The surface that this nanobody covered on bacterial recombination protein U was made mostly of loops, where a tryptophan and a phenylalanine lay among lysine, arginine and glutamate side chains. All structures and outcomes described here were computed, and none was tested by experiment.

Target sequence: MKPITHTELVELGYKWCLKRCGVAFKELKTTNKEIPDVIGFRSCNYTFLLEAKVSRSDFMVDKKKSFREQPEKGMGDFRFYITPKGLLTKEELPFKWGLIEVDSYNRMKTVYNPFGTGNIYSRWNKNEKNTEAESRIMYSVLRRLQEQKVIDTIYS

Starting nanobody: QVQLVESGGGLVQAGGSLRLSCAASGYTSSIRGMGWYRQAPGKERELVAGIITSDGETYYADSVKGRFTISRDNAKNTVYLQMNSLKPEDTAVYYCAAKGRGKYSKMYWGQGTQVTVSS

Residues were numbered sequentially along each chain, without an antibody numbering scheme. At the start, the nanobody's framework residues Y37 and L47 met target W124. In CDR2, the second of its three binding loops, I52 and Y59 lay against target R123 and W124, while D55 and E57 formed salt bridges with R123. CDR3 reached target F95, W124 and E128. Each variant was built from the running best, initially this design, and compared with it.

## Variant 1: R32D and G100K

R32D in CDR1, with G100K in CDR3, was predicted to weaken binding. R32 had sat near the like charge of target K96, but had also hydrogen-bonded to the backbone of target K126, whereas G100 had no stable contact. Aspartate could not donate that bond, which may have outweighed any relief from repulsion. The variant could not be placed reliably, so the lysine's part was unknown.

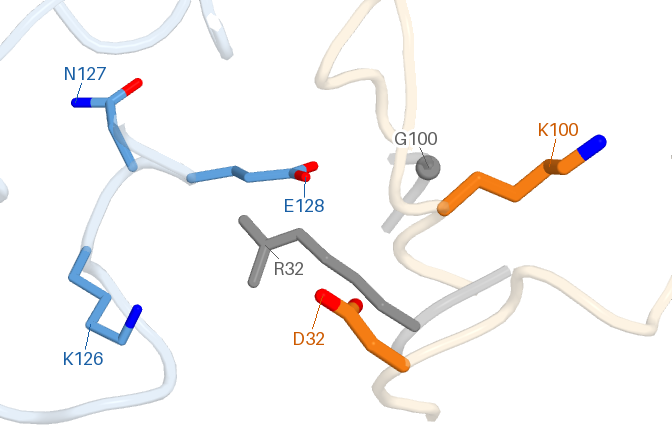
R32D and G100K, with old side chains in gray, new ones in orange, and target K126, N127 and E128 in blue. In every panel, a dashed line is a polar contact in that particular model; the discussion ignores those that don't recur across predictions.

## Variant 2: K106G

K106G in CDR3 was predicted to be neutral. The lysine had rested against target F95, and glycine kept no consistent contact, suggesting that this packing contributed little. The starting design remained the running best.

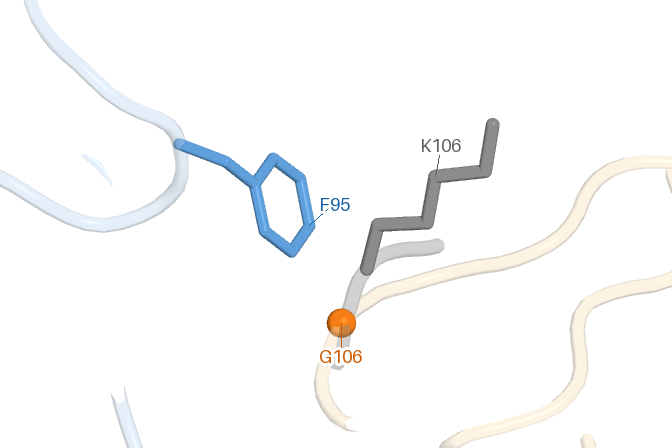
K106G beside target F95.

## Variant 3: Y59D and S105Q

Y59D in CDR2 and S105Q in CDR3 left predicted affinity about the same. D59 gave up tyrosine's packing with target R123, still touched W124, and hydrogen-bonded to S122 and the backbone of R123 and W124. Q105 settled against target F95, which serine had only grazed. Elsewhere, binder R101 gained a salt bridge to target E128 while binder D55 lost its bridge to R123. Gains and losses apparently balanced, and neither mutation was kept.

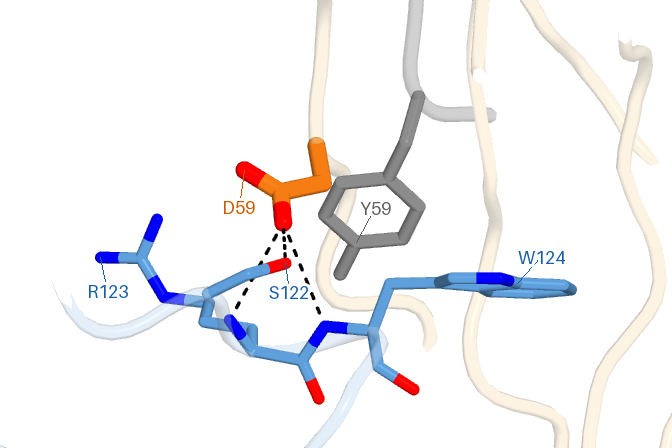
Y59D with target S122, R123 and W124.

## Variant 4: E57N and G100R

With E57N in CDR2 and G100R in CDR3, predicted affinity decreased sharply. Neutral asparagine could not preserve the salt bridge from E57 to target R123, and no dependable binding arrangement emerged. As in variant 1, a long, positive side chain replaced G100 and may have disturbed the loop, but neither variant isolated that effect.

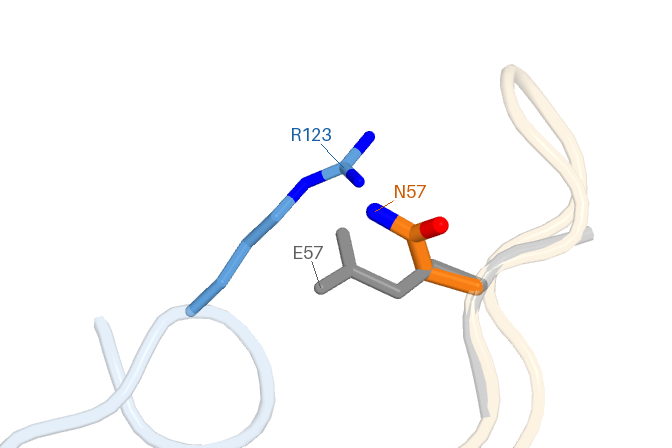
E57N near target R123, with the variant overlaid on the earlier design's pose.

## Variant 5: R32Y and K99R

R32Y in CDR1 and K99R in CDR3 were predicted to strengthen binding greatly. Tyrosine removed a positive charge near target K96, packed against E128, and hydrogen-bonded to the backbone of R123 instead of K126. R99 remained near K96 and kept lysine's bond to the target W124 backbone, while adding one to K126 and shifting its packing from W124 to F95. Binder G102 lost its bond to target E128.

Reduced repulsion and arginine's ability to bridge several backbone carbonyls were both plausible causes, although their shares could not be separated. This variant became the running best.

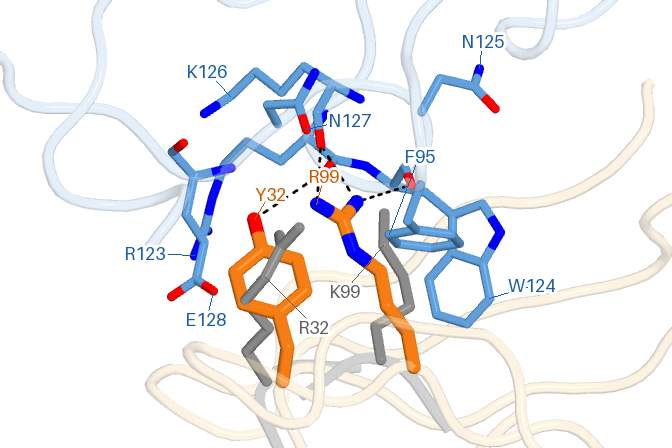
R32Y and K99R with target F95 and the stretch from R123 to E128.

## Variant 6: G50F

G50F in CDR2 was predicted to be beneficial. Glycine had scarcely reached target W124, whereas phenylalanine packed against it, probably filling space beside the indole ring. The surroundings adjusted too: binder R99 gained packing with W124 as I52 lost it, and the G102 backbone bonded to target E72. The mutation was carried forward.

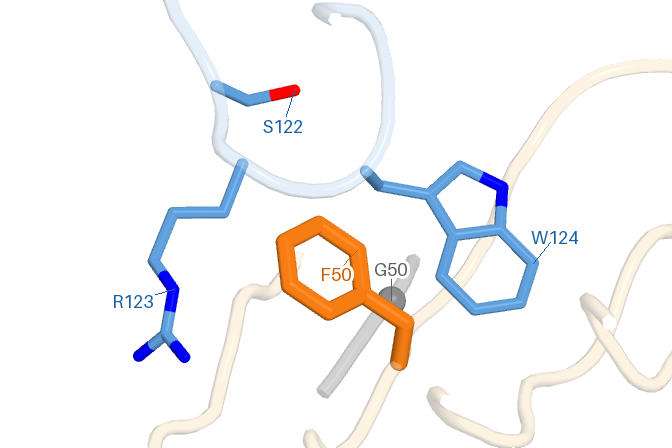
G50F with target S122, R123 and W124.

## Variant 7: Y32G and G35F

The CDR1 pair Y32G and G35F was predicted to be severely damaging. Glycine removed the side chain that had hydrogen-bonded to target R123 and lain against R123 and E128. G35 had been at the edge of target W124, where a phenyl ring may not have fitted. Without a trustworthy model of the complex, either cause remained possible.

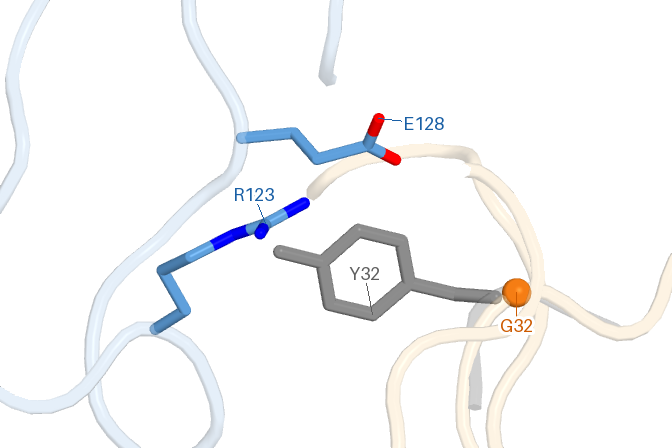
Y32G with target R123 and E128, superimposed on the earlier design's pose.

## Variant 8: M34T and I52V

Predicted affinity decreased steeply with M34T in CDR1 and I52V in CDR2. I52 had packed against target R123, which the shorter valine might have reached less well. M34 had only brushed target W124, but this position usually points into the nanobody core, so threonine may have unsettled the loop. No reliable complex was obtained to distinguish these ideas.

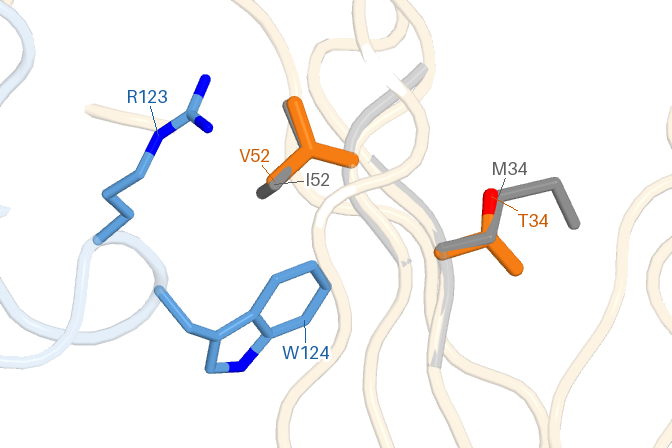
M34T and I52V with target R123 and W124, overlaid on the earlier design's pose.

## Variant 9: R101T

On its own, R101T in CDR3 was predicted to be highly deleterious. In the running best, R101 formed a salt bridge with target E128. Threonine had neither the charge nor the reach to replace it, and the nanobody lost its well-defined placement, suggesting that the bridge helped anchor CDR3.

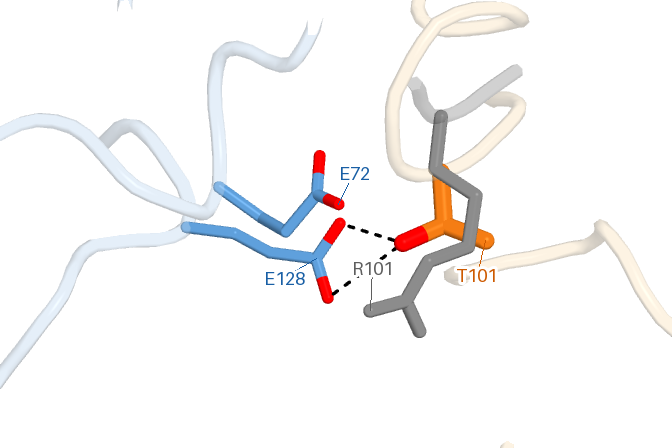
R101T with target E72 and E128.

## Variant 10: R101H and K106T

R101H and K106T, both in CDR3, were predicted to weaken binding markedly. K106 had made only glancing contact with target F95 and had been dispensable in variant 2. Suspicion therefore fell on the shorter, mostly neutral histidine, a poor salt-bridge partner for target E128, although the new contacts could not be established.

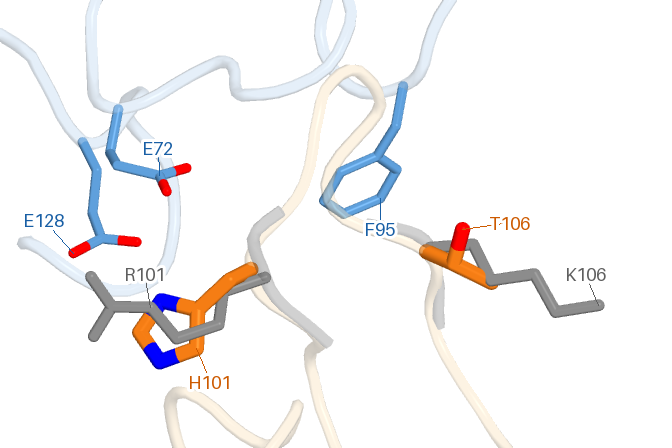
R101H and K106T with target E72, F95 and E128, placed on the earlier design's pose.

## Variant 11: F50P and Y59H

The CDR2 mutations F50P and Y59H were predicted to be advantageous. Proline preserved the packing against target W124, and binder I52 regained its own, so a compact nonpolar ring appeared sufficient at position 50. Y59 had by then only skimmed target N119, whereas H59 packed against and hydrogen-bonded to target S122. Neither mutation could be credited alone, and both entered the running best.

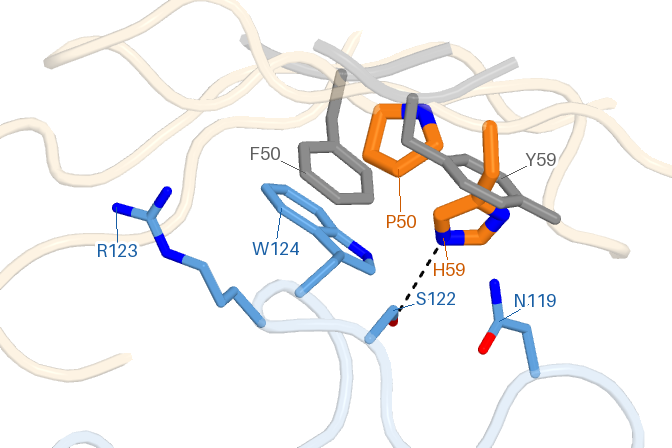
F50P and Y59H with target N119, S122, R123 and W124.

## Variant 12: Y32H and R99A

Y32H in CDR1 and R99A in CDR3 brought a large decrease in predicted affinity. R99 had packed against target F95 and W124 and bonded to the backbone of R123, W124 and K126, a network that alanine could not reproduce. Histidine may also have covered target R123 and E128 less well than tyrosine. The variant's placement was uncertain.

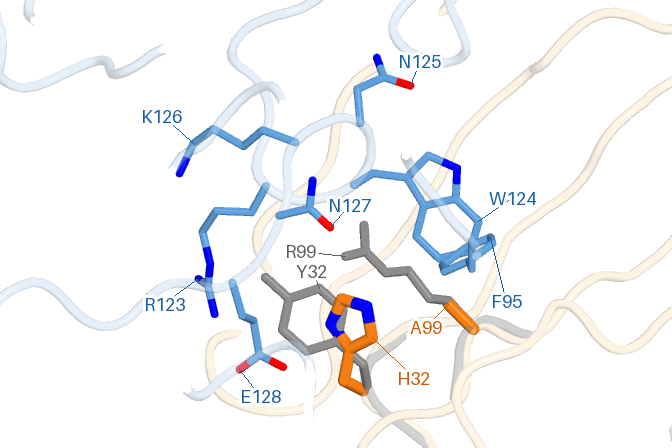
Y32H and R99A with target F95 and R123 to E128, overlaid on the earlier design's pose.

## Variant 13: G102Y

G102Y in CDR3 was predicted to be strongly damaging. The glycine backbone had hydrogen-bonded to E72, in a target helix, and with tyrosine no convincing complex formed. That close approach may have required glycine's small size or its unusual freedom of backbone angles.

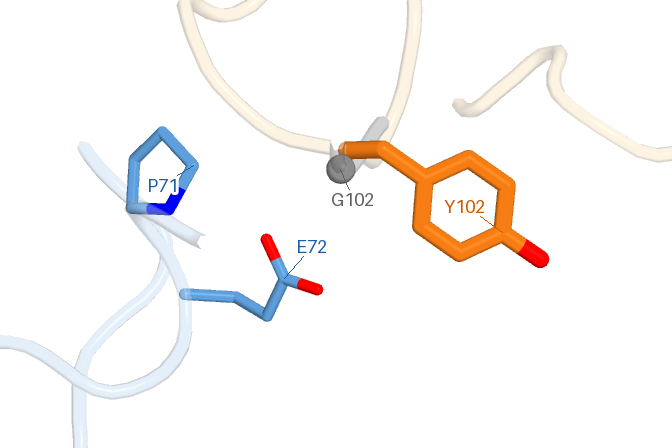
G102Y with target P71 and E72, superimposed on the earlier design's pose.

## Variant 14: Y32H and G102P

Combining Y32H in CDR1 with G102P in CDR3 was predicted to weaken binding severely. Proline restricts the backbone and lacks an amide hydrogen, so it probably could not keep glycine's bond to target E72. The packing of Y32 against target R123 and E128 was also at risk, but the model was too uncertain to apportion the loss.

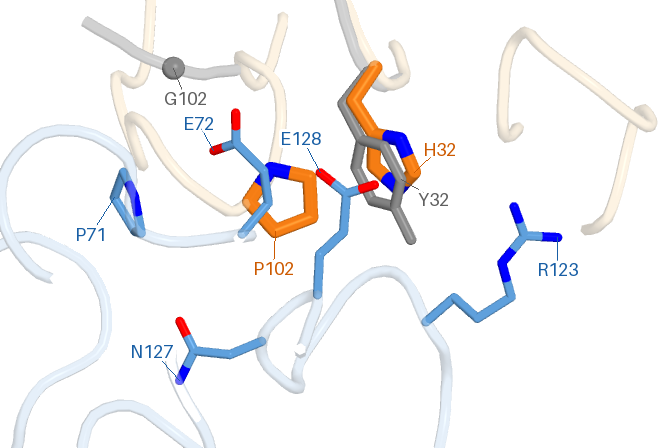
Y32H and G102P with target P71, E72, R123, N127 and E128, placed on the earlier design's pose.

## Variant 15: P50K and R99K

P50K in CDR2 and the reversion R99K in CDR3 were predicted to be very deleterious. The first put a charge where proline had packed against target W124. The second offered fewer donors for the bonds that arginine had made to the target backbone. Lysine 99 had supported a defined complex in the starting design, so the absence of one here hinted that K50 contributed.

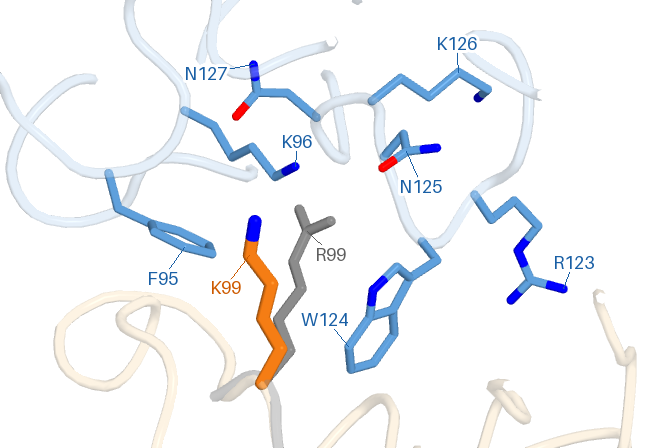
R99K with target F95, K96 and R123 to N127, overlaid on the earlier design's pose.

## Variant 16: P50M and R99G

Predicted affinity decreased greatly with P50M in CDR2 and R99G in CDR3. Methionine might have packed against target W124, as proline and phenylalanine had, although no reliable structure showed this. Losing arginine's backbone bonds and its contacts with target F95 and W124 seemed the likelier cause.

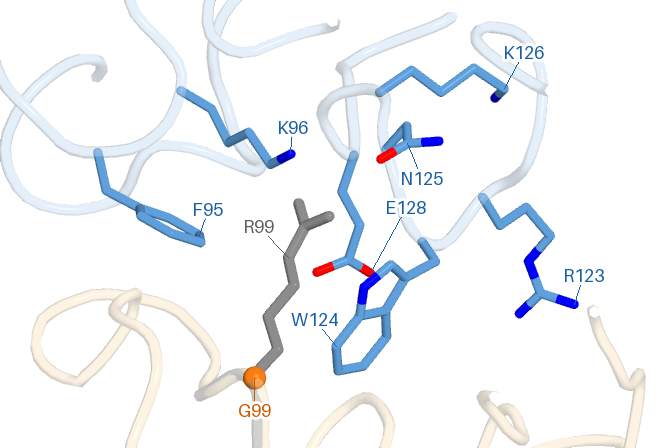
R99G with target F95, K96, R123 to K126 and E128, superimposed on the earlier design's pose.

## Variant 17: S54A and S105Y

S54A in CDR2 and S105Y in CDR3 were predicted to be highly damaging. Alanine removed the hydroxyl that had bonded to target R123. S105 had lightly touched target P71 and F95, and a rigid tyrosine may have crowded a site that accommodated glutamine in variant 3. With no settled placement, the cause stayed unresolved.

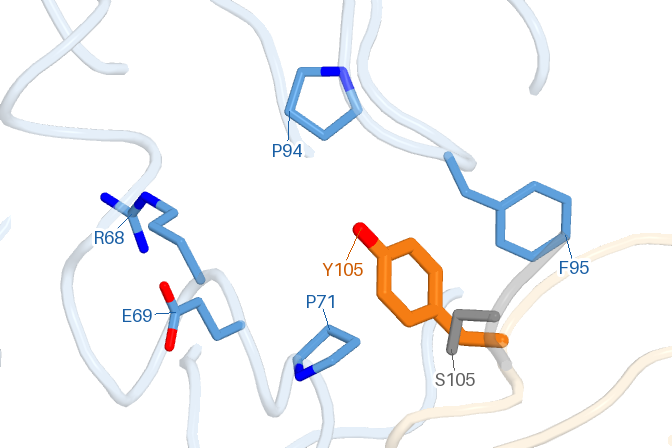
S105Y with target R68, E69, P71, P94 and F95.

## The resulting interface

The overall best was variant 11, which carried R32Y, G50P, Y59H and K99R. Its interface was modelled with confidence, and its predicted binding was far stronger than that of the starting design.

Final nanobody: QVQLVESGGGLVQAGGSLRLSCAASGYTSSIYGMGWYRQAPGKERELVAPIITSDGETHYADSVKGRFTISRDNAKNTVYLQMNSLKPEDTAVYYCAARGRGKYSKMYWGQGTQVTVSS

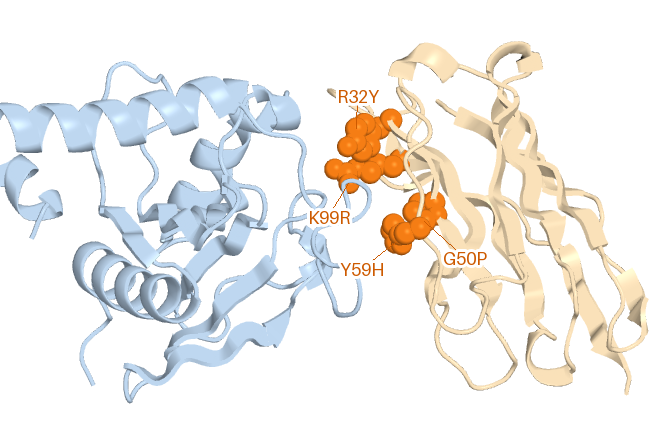
The final complex, with the target in pale blue, the binder in pale orange and side chains that differ from the start as orange spheres.

The predictions favored a binder that enclosed target W124 with Y37, L47, I52, M107 and a nonpolar residue at position 50. Target R123 was met by acidic D55 and E57, the hydroxyl of S54 and the ring of Y32, while binder H59 supplied a hydrogen bond to target S122. In CDR3, the favored pattern was arginine at 99 to engage the target backbone and F95, arginine at 101 to pair with target E128, and glycine at 102 to approach target E72.

Single mutations argued most directly against removing the long, positive side chain at binder position 101 or adding bulk at 102. Paired mutations argued more tentatively against replacing Y32 or R99, trimming the CDR2 contacts with target R123, placing positive charge at binder position 50 or 100, and introducing large aromatic rings at 35 or 105.